Engineer: What is the target, and where is the site?

Analyst: It is the addiction module toxin RelE from Spirochaetota. The site spans a partly acidic helical face, a short strand and the glycine-rich loop that follows it.

Engineer: The target sequence is: MPTFEKQWKEANLSDDDLKDLEVFLCEHPEAGDLIQGTGGLRKLRWSIPGKGKSGGIRTLYVDFAAYEQIHMITCFRKANKESLSKAEKQSIKSLIDQIKDNLRKKRSSK

The starting antibody Fv is: VH: QVQLQQWGAGLLKPSETLSLTCGVYGEFSSRSYWSWVRQPPGKRLEWIGEISYSGNTYYHPSLKSRVTISLDMSKNQFSLNLTSVTAADTAVYFCARVVNKGVPLFDPWGQGTLVTVSS VL: DIQMTQSPSFVSASVGDRVTITCRASQGIAYLLAWYQQKPGKAPKLVIYAAKYLHSGVPSRFSGSGSGTEFTLTISSLQPEDFATYYCQHNYDDVSFGQGTKLEIK

Folding the sequences together gives this model.
């Protein structure tokens, strides 16, 4: 699974561009559309200042509200990818379940 | 916490160069984009262009040949030069910070400068 | 280029009235729309971002809705300080503003 950080850099986006997205999602964790069959994955369309080209970046993330955490799973440009395949959805669901389990274990050990 | 204040000459003759400066007070972020927007009398707001924190410029196609936006990090200022002005360039000119809140938008704005190009 | 058309161009209303202003885009722009308030002789101020979220410090009587090509700004109970011109703005392909809606208080 390619990391969000790798995909963000491959899209020629900086850490500063990411900060605006992080602030927006902290304020509006429900803004992205839920993707069925993934256990909570959301997809948000994101625009970047100074770009005159159509299409933005698609940001895929999960809001673990009980743990007050948002996990950025991956991203891609619309031109490169239109949707997730069934296999990709299942792989992401397994990852989300694993993260959820790790968060539960962390809270229990405190 | 960011405030913008702008200055420059407000009365020009045709063919002169419009030159405005916007000072950034409070936090001057290296991550911000900085923009100029104008409003001709009784007309809608028109985006002129913007400059990124890395110095990349983006201009409205109708103005691209006449406009220059510059950033001076040492003074926390950015500027607008518009060459070869005509009466059609008469407007209130605003500087603004570009932020991305789900959409790139302008917040805050400078106080505005009326620029009149006389006959 | 994406054209933004606001309606109505002009509203005359009383304190306490509900006012709705519409902005239409010539092409779909998803949620990528902001609303600004501008009083005479002043710079615009942000009211609504991303079509529906209220900017910090803006009274809760303001709300936004819509997506795609049609968007609305609503003031649920008009106050004297709300008289102003309101503009929508998109930033999908380029930066463009609506022509404005002037709201006057009787």
């Amino acid at each position: 699974m390619p990391t969000f950080e790798k995909q963000w850099k491959e899209a020629n986006l900086s850490d500063d561009d990411l900060k605006d997205l992080e602030v927006f999602l902290c304020e509006h964790p429900e803004a992205g559309d839920l993707i069925q069959g993934t256990g909570g994955l959301r997809k948000l369309r994101w625009s970047i200042p100074g770009k005159g080209k159509s299409g933005g970046i698609r940001t895929l993330y999960v809001d673990f509200a009980a743990y007050e955490q948002i996990h950025m799973i991956t991203c891609f440009r619309k031109a490169n990818k239109e949707s997730l395949s069934k296999a990709e959805k299942q792989s992401i669901k397994s990852l989300i379940d694993q993260i959820k389990d790790n968060l539960r274990k962390k809270r229990s050990s405190k | 916490q960011v405030q913008l204040q702008q200055w420059g000459a407000g009365l020009l003759k045709p063919s002169e160069t419009l030159s405005l400066t916007c000072g950034v007070y409070g936090e001057f972020s290296s991550r911000s984009y900085w923009s100029w927007v104008r409003q001709p009398p009784g007309k809608r707001l028109e985006w002129i262009g913007e400059i990124s924190y890395s110095g990349n410029t983006y201009y409205h196609p109708s103005l691209k040949s006449r406009v220059t936006i510059s950033l001076d990090m040492s003074k926390n200022q950015f500027s607008l030069n518009l060459t070869s002005v005509t009466a059609a360039d008469t407007a209130v000119y605003f500087c603004a910070r570009v932020v991305n809140k789900g959409v790139p938008l302008f917040d805050p704005w400078g106080q505005g400068t009326l620029v009149t190009v006389s006959s | 280029d994406i054209q933004m058309t606001q309606s109505p161009s002009f509203v005359s209303a009383s304190v306490g009235d509900r006012v709705t202003i519409t902005c239409r885009a010539s092409q779909g722009i998803a949620y990528l729309l902001a609303w600004y308030q501008q009083k005479p002789g002043k710079a615009p101020k942000l009211v609504i971002y991303a079509a529906k979220y209220l900017h910090s410090g803006v009274p809760s009587r303001f709300s936004g809705s819509g997506s795609g090509t049609e968007f609305t700004l609503t003031i649920s109970s008009l106050q004297p300080e709300d008289f102003a011109t309101y503009y929508c703005q998109h930033n999908y392909d380029d930066v463009s503003f609506g022509q404005g809606t002037k709201l006057e208080i009787k």

Analyst: H: and L: mark the antibody's heavy and light chains, each numbered sequentially, and unprefixed residues are the target's. All structures and binding effects here come from computational prediction, not measurement. The template is the best design so far.

Engineer: What does H:R31Y + H:G102N do? In CDR-H1, H:R31 forms a salt bridge with D16 but sits near the like-charged K19. H:G102 in CDR-H3 grazes F24 and W46.

Analyst: It is predicted to bind worse, and no reliable pose emerges. Tyrosine cannot keep the salt bridge, which may matter, though the asparagine could also be responsible.

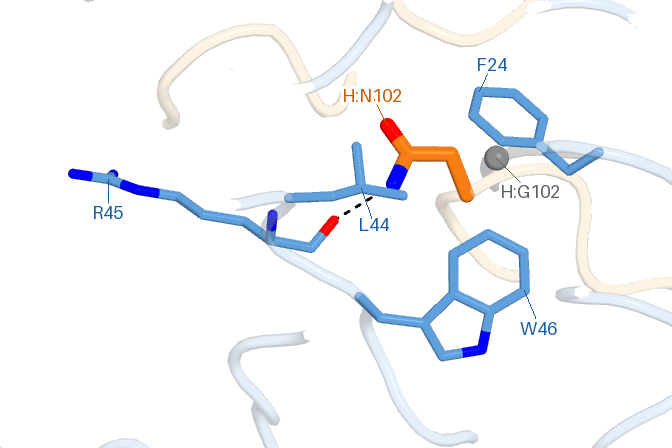
H:G102N near F24, R45 and W46, with the old side chain gray, the new one orange and target residues blue. Here and below, any dashes link polar atoms that lie close in one sampled model; only those that persist from model to model count as bonds in the text.

Engineer: And H:Y33R + H:Y58F + L:D93L? H:Y33 rests on P49, H:Y58 on G50, and L:D93 brushes G52 and S54.

Analyst: Predicted affinity decreases, with the binding geometry uncertain. Aromatic rings suit proline, so losing H:Y33 is one plausible cause.

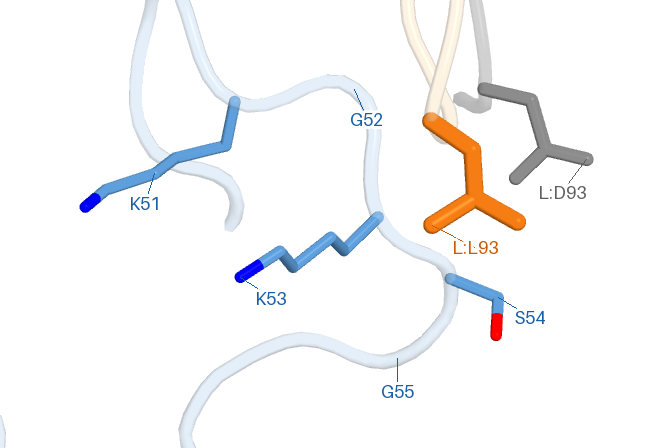
L:D93L near G52, K53 and S54, laid onto the earlier pose.

Engineer: What about H:N100L + L:A50T? H:N100 lies against D20 and W46 and hydrogen-bonds to the S47 backbone. L:A50 in CDR-L2 touches F24.

Analyst: That is predicted to be very damaging, and the complex is not placed with confidence. Leucine's side chain cannot hydrogen-bond, and branched threonine may crowd F24.

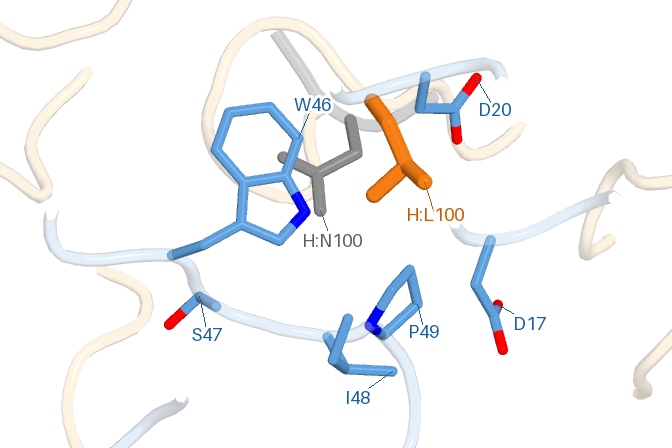
H:N100L near D20, W46 and S47, laid onto the earlier pose.

Engineer: How does H:Y53H + H:G102S fare? H:Y53 in CDR-H2 just reaches S14 and D16, while H:G102 skims F24 and W46.

Analyst: It underperforms in silico and yields no trustworthy pose. Such faint contacts explain little, though the loop may need glycine's flexibility.

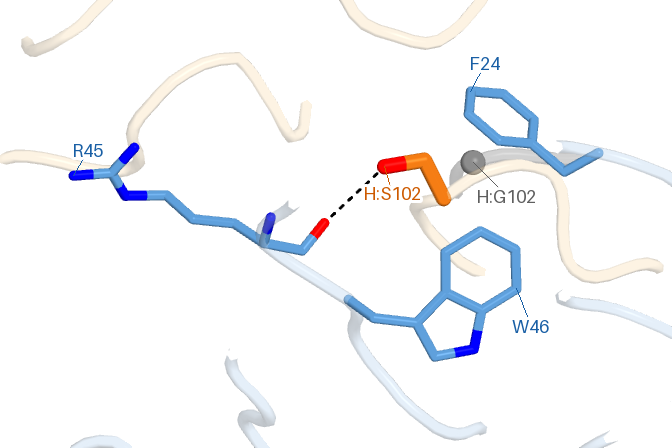
H:G102S near F24, R45 and W46.

Engineer: Take H:G102R + L:Y31K. The glycine is beside F24 and W46. L:Y31 in CDR-L1 covers L44 and R45 and hydrogen-bonds to the R45 backbone.

Analyst: This is a much poorer predicted binder, without a dependable pose. Both changes bring positive charge toward R45, and losing the ring probably adds to the cost. The starting design remains the template.

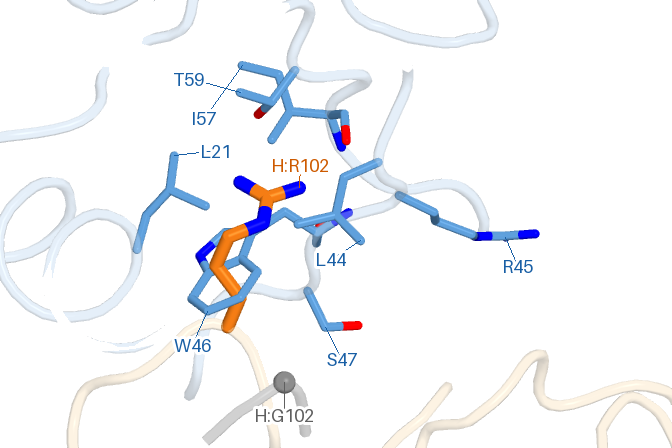
H:G102R near L44, R45 and W46, laid onto the earlier pose.

Engineer: What happens with H:Y53K + L:D94F? H:Y53 is marginally in touch with S14 and D16, and L:D94 in CDR-L3 has no lasting target contact.

Analyst: Predicted affinity increases, and this becomes the template. Neither new residue holds a steady contact, so the reason is unclear. Lysine might complement the nearby acidic patch from a distance.

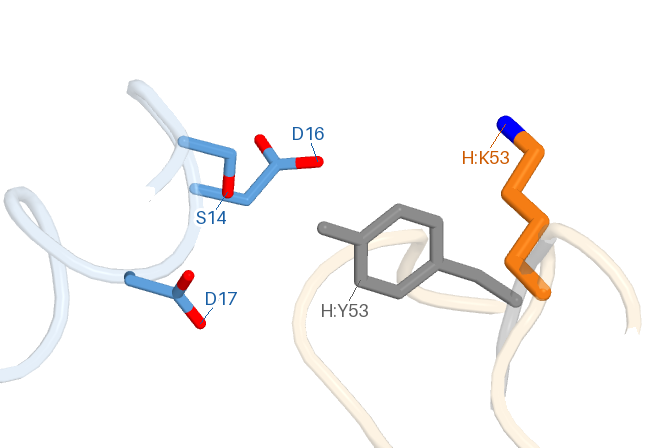
H:Y53K near S14, D16 and D17.

Engineer: On that template, what about H:Y33R + L:A50P? These residues sit on P49 and F24, respectively.

Analyst: The variant is predicted to bind far worse, and its pose is unresolved. H:Y33R again accompanies a loss, suggesting that P49 prefers the ring, but proline could also distort CDR-L2.

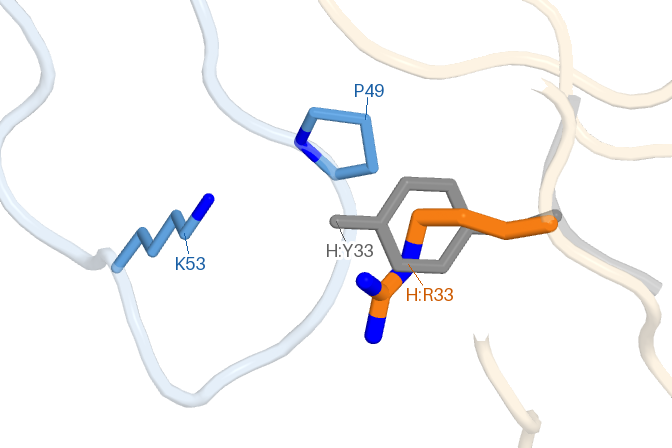
H:Y33R near P49 and K53, laid onto the earlier pose.

Engineer: And L:L32A + L:N91G? L:L32 now only brushes R45 and S47, and L:N91 makes no consistent contact.

Analyst: The pair is predicted to be advantageous and is carried forward. L:A32 still grazes S47, and L:G91 stays clear. H:N100 gains a backbone hydrogen bond to D20, while H:R31 stops packing on D16. Trimming these side chains may let the neighboring loops settle better.

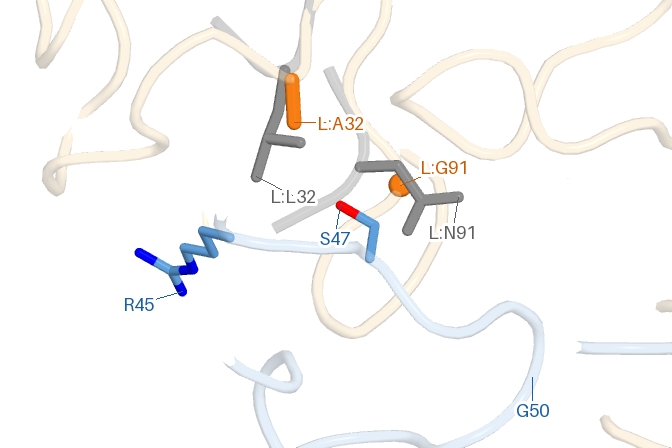
L:L32A + L:N91G near R45, S47 and G50.

Engineer: How about H:Y58N + H:V103G + L:V95Y? H:Y58 lies on G50, H:V103 skims S47, and L:V95 has no regular contact.

Analyst: It outperforms the template in silico and replaces it. H:N58 and H:G103 touch G50 and S47 only lightly, and L:Y95 makes no steady contact. Elsewhere, L:F94 now packs on G50, L:D93 hydrogen-bonds to the K53 backbone, and H:R31 packs on D16 again. The hydrogen bonds from H:E50 to G50 and from the H:N100 backbone to D20 disappear. The benefit looks indirect, perhaps a better seating of CDR-L3 on the target loop.

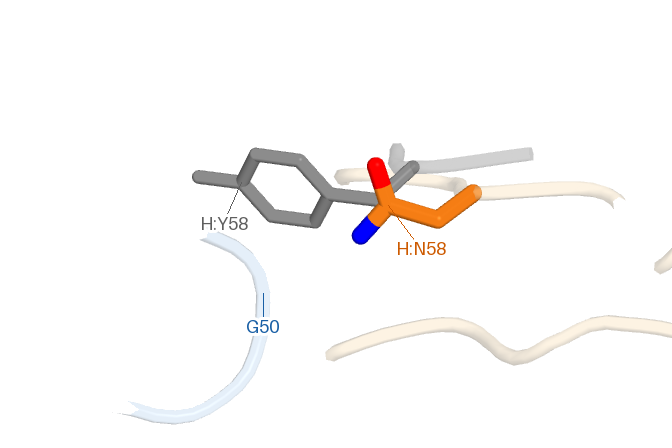
H:Y58N beside G50.

Engineer: What of H:K53R + L:F94G? H:K53 has no stable contact, whereas L:F94 lies across G50 and G52.

Analyst: Predicted affinity decreases. Neither replacement engages the target, and L:D93 loses its packing and hydrogen bond at K53. Glycines expose backbone on which a ring can lie flat, so removing the phenylalanine is the likelier cause.

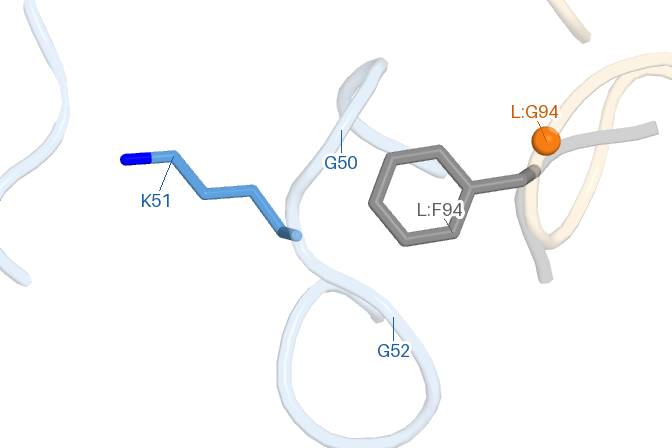
L:F94G near G50, K51 and G52.

Engineer: Consider H:P104I + L:Y49D. H:P104 sits against S47 and P49. The framework residue L:Y49 packs on F24 and hydrogen-bonds to H28.

Analyst: It is a poorer predicted binder. H:I104 keeps the proline's contacts, but L:D49 loses touch with the target. H:N58 gains packing on G50 and L:Y92 a hydrogen bond to R45, while H:N100 leaves P49 and L:F94 leaves G50. Aspartate is probably too short and polar to cover F24.

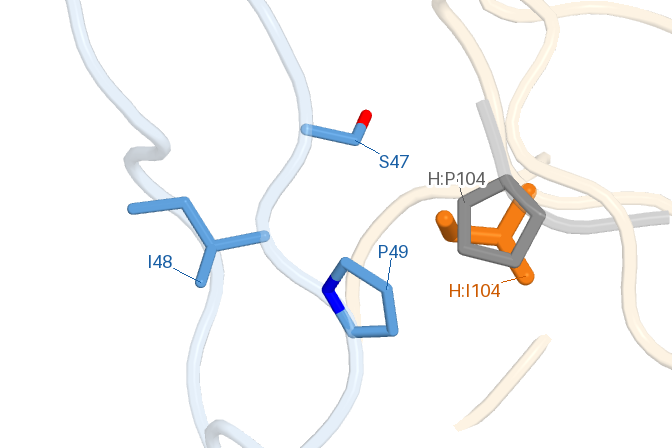
H:P104I beside S47, I48 and P49.

Engineer: And H:G102T + L:Y49E + L:A50G? All three old residues meet F24, with H:G102 also grazing W46 and L:Y49 bonding to H28.

Analyst: Predicted affinity decreases sharply, and no convincing pose is found. The light-chain changes strip nonpolar cover from F24, and glutamate may be repelled by E27.

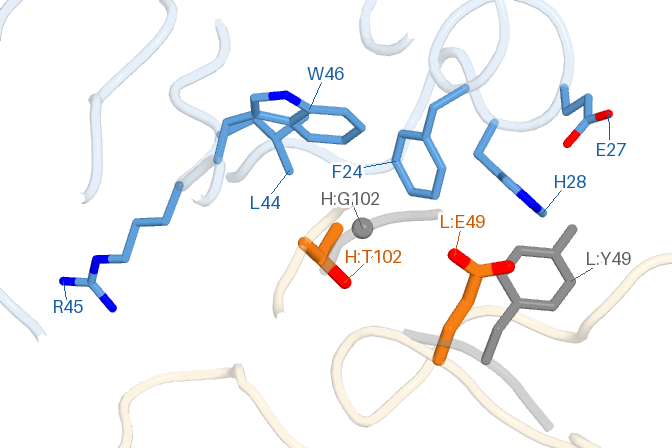
H:G102T + L:Y49E near F24, E27, H28 and W46.

Engineer: What does L:Y49K + L:Y53E give? Both tyrosines pack on F24. L:Y49 hydrogen-bonds to H28, while L:Y53 leans on H28 and hydrogen-bonds to E30.

Analyst: It underperforms badly in silico, and the pose shifts. L:K49 finds no steady partner, and L:E53 bonds to H28 but lies near the like-charged E27. The heavy chain gains contacts at P49 and G50, yet H:S30 loses its bond to D16, and L:Y31 its L44 packing and R45 backbone bond. With either charge at L:49 accompanying a loss, this patch seems to need aromatic cover.

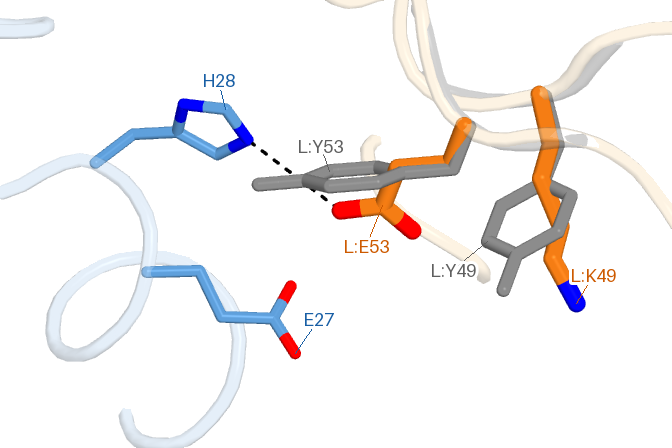
L:Y49K + L:Y53E near E27 and H28, with the old binder laid onto the new pose.

Engineer: How does H:G102T + L:Y53W + L:Y92Q compare? H:G102 skims F24 and W46, L:Y53 meets F24, H28 and E30, and L:Y92 packs on R45 and K53.

Analyst: It is predicted to bind much worse. H:T102 packs on W46 and forms a backbone hydrogen bond with S47, so a side chain can fit there. L:W53 covers the same residues but drops the E30 bond, and L:Q92 moves to bond with S47. L:A30 picks up R45, while packing is lost between H:Y33 and G50, H:N100 and P49, and L:Y31 and L44. The new contacts apparently cannot replace what the tyrosines supply.

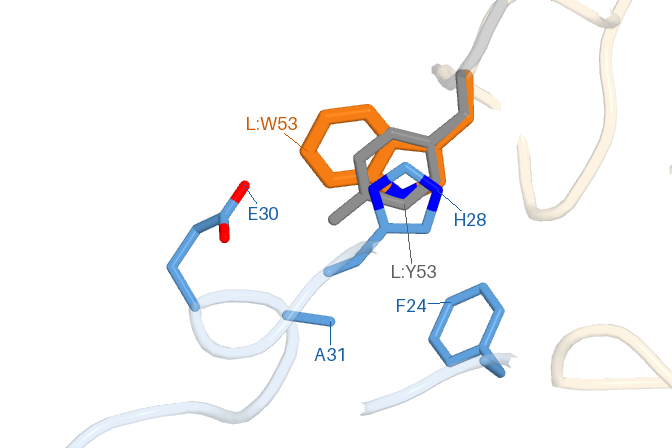
L:Y53W near F24, H28 and E30.

Engineer: What about L:Y53R + L:D93E + L:F94Y? L:Y53 spans F24, H28 and E30. L:D93 touches G52 and K53, bonding to the latter's backbone, and L:F94 covers G50 and G52.

Analyst: The combination is predicted to be strongly damaging. L:R53 bonds to H28 and forms a salt bridge with E30, but both it and L:Y49 come off F24. L:E93 keeps the packing without the backbone bond, L:Y94 disengages, and L:Y31 stops packing on R45. The heavy chain gains backbone bonds at P49 and G50, but polar gains seem unable to offset the lost ring packing.

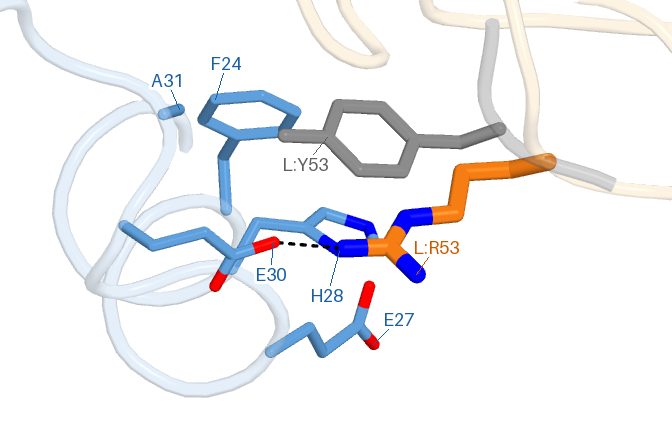
L:Y53R near F24, H28 and E30.

Engineer: And H:N58L + L:Y31R + L:Y92D? H:N58 brushes G50, L:Y31 holds L44 and R45, and L:Y92 rests on R45 and K53.

Analyst: Predicted affinity decreases. H:L58 has no steady contact, L:R31 trades its partners for a salt bridge with D33, and L:D92 merely skims S47 through G50. H:Y33 gains a bond to the P49 backbone and L:A30 reaches R45, but L:F94 lifts off the loop. R45 and K53 appear better served by a ring along their long side chains than by a short acid.

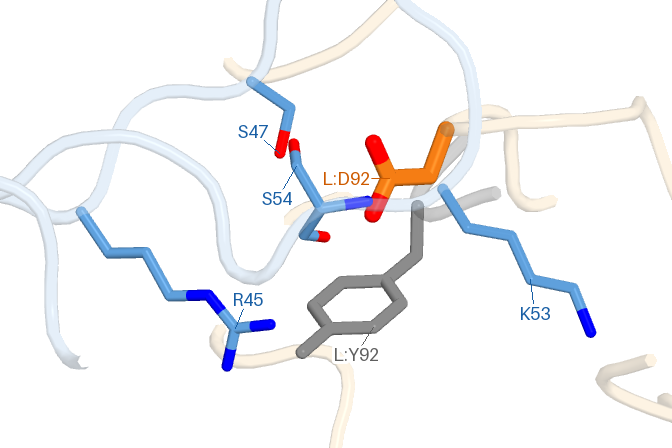
L:Y92D near R45, S47 and K53.

Engineer: Which design comes out best overall?

Analyst: The current template, carrying H:Y53K + H:Y58N + H:V103G + L:L32A + L:N91G + L:D94F + L:V95Y. It is predicted to bind far better than the start, with moderate confidence in the interface. Its sequence is: VH: QVQLQQWGAGLLKPSETLSLTCGVYGEFSSRSYWSWVRQPPGKRLEWIGEISKSGNTNYHPSLKSRVTISLDMSKNQFSLNLTSVTAADTAVYFCARVVNKGGPLFDPWGQGTLVTVSS VL: DIQMTQSPSFVSASVGDRVTITCRASQGIAYALAWYQQKPGKAPKLVIYAAKYLHSGVPSRFSGSGSGTEFTLTISSLQPEDFATYYCQHGYDFYSFGQGTKLEIK

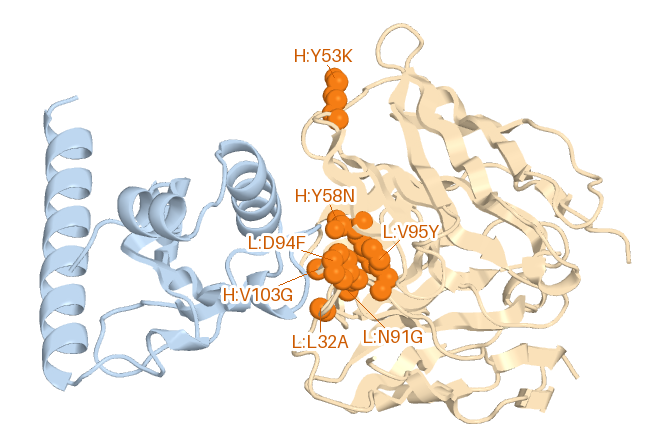
The whole final complex, with the target pale blue, the binder pale orange and side chains that differ from the start as orange spheres.

Engineer: So what does this target want from a binder?

Analyst: The changes come in groups, so individual preferences are inferences. The predictions favor broad aromatic coverage: tyrosines at L:49 and L:53 over F24 and H28, at L:31 on L44 and R45, at L:92 on R45 and K53, and at H:33 on P49, plus phenylalanine at L:94 across G50 and G52.

Around those rings, they favor short polar side chains that reach target backbone, H:N100 at S47 and L:D93 at K53. H:S30 and H:R31 suit the acidic D16 and D20, while H:P104 rests on S47 and P49. Small residues are favored at L:32, L:50, L:91, H:102 and H:103. The predictions argue against uncovering F24, giving up those backbone bonds, or swapping interface rings for charged side chains, even when a new salt bridge forms.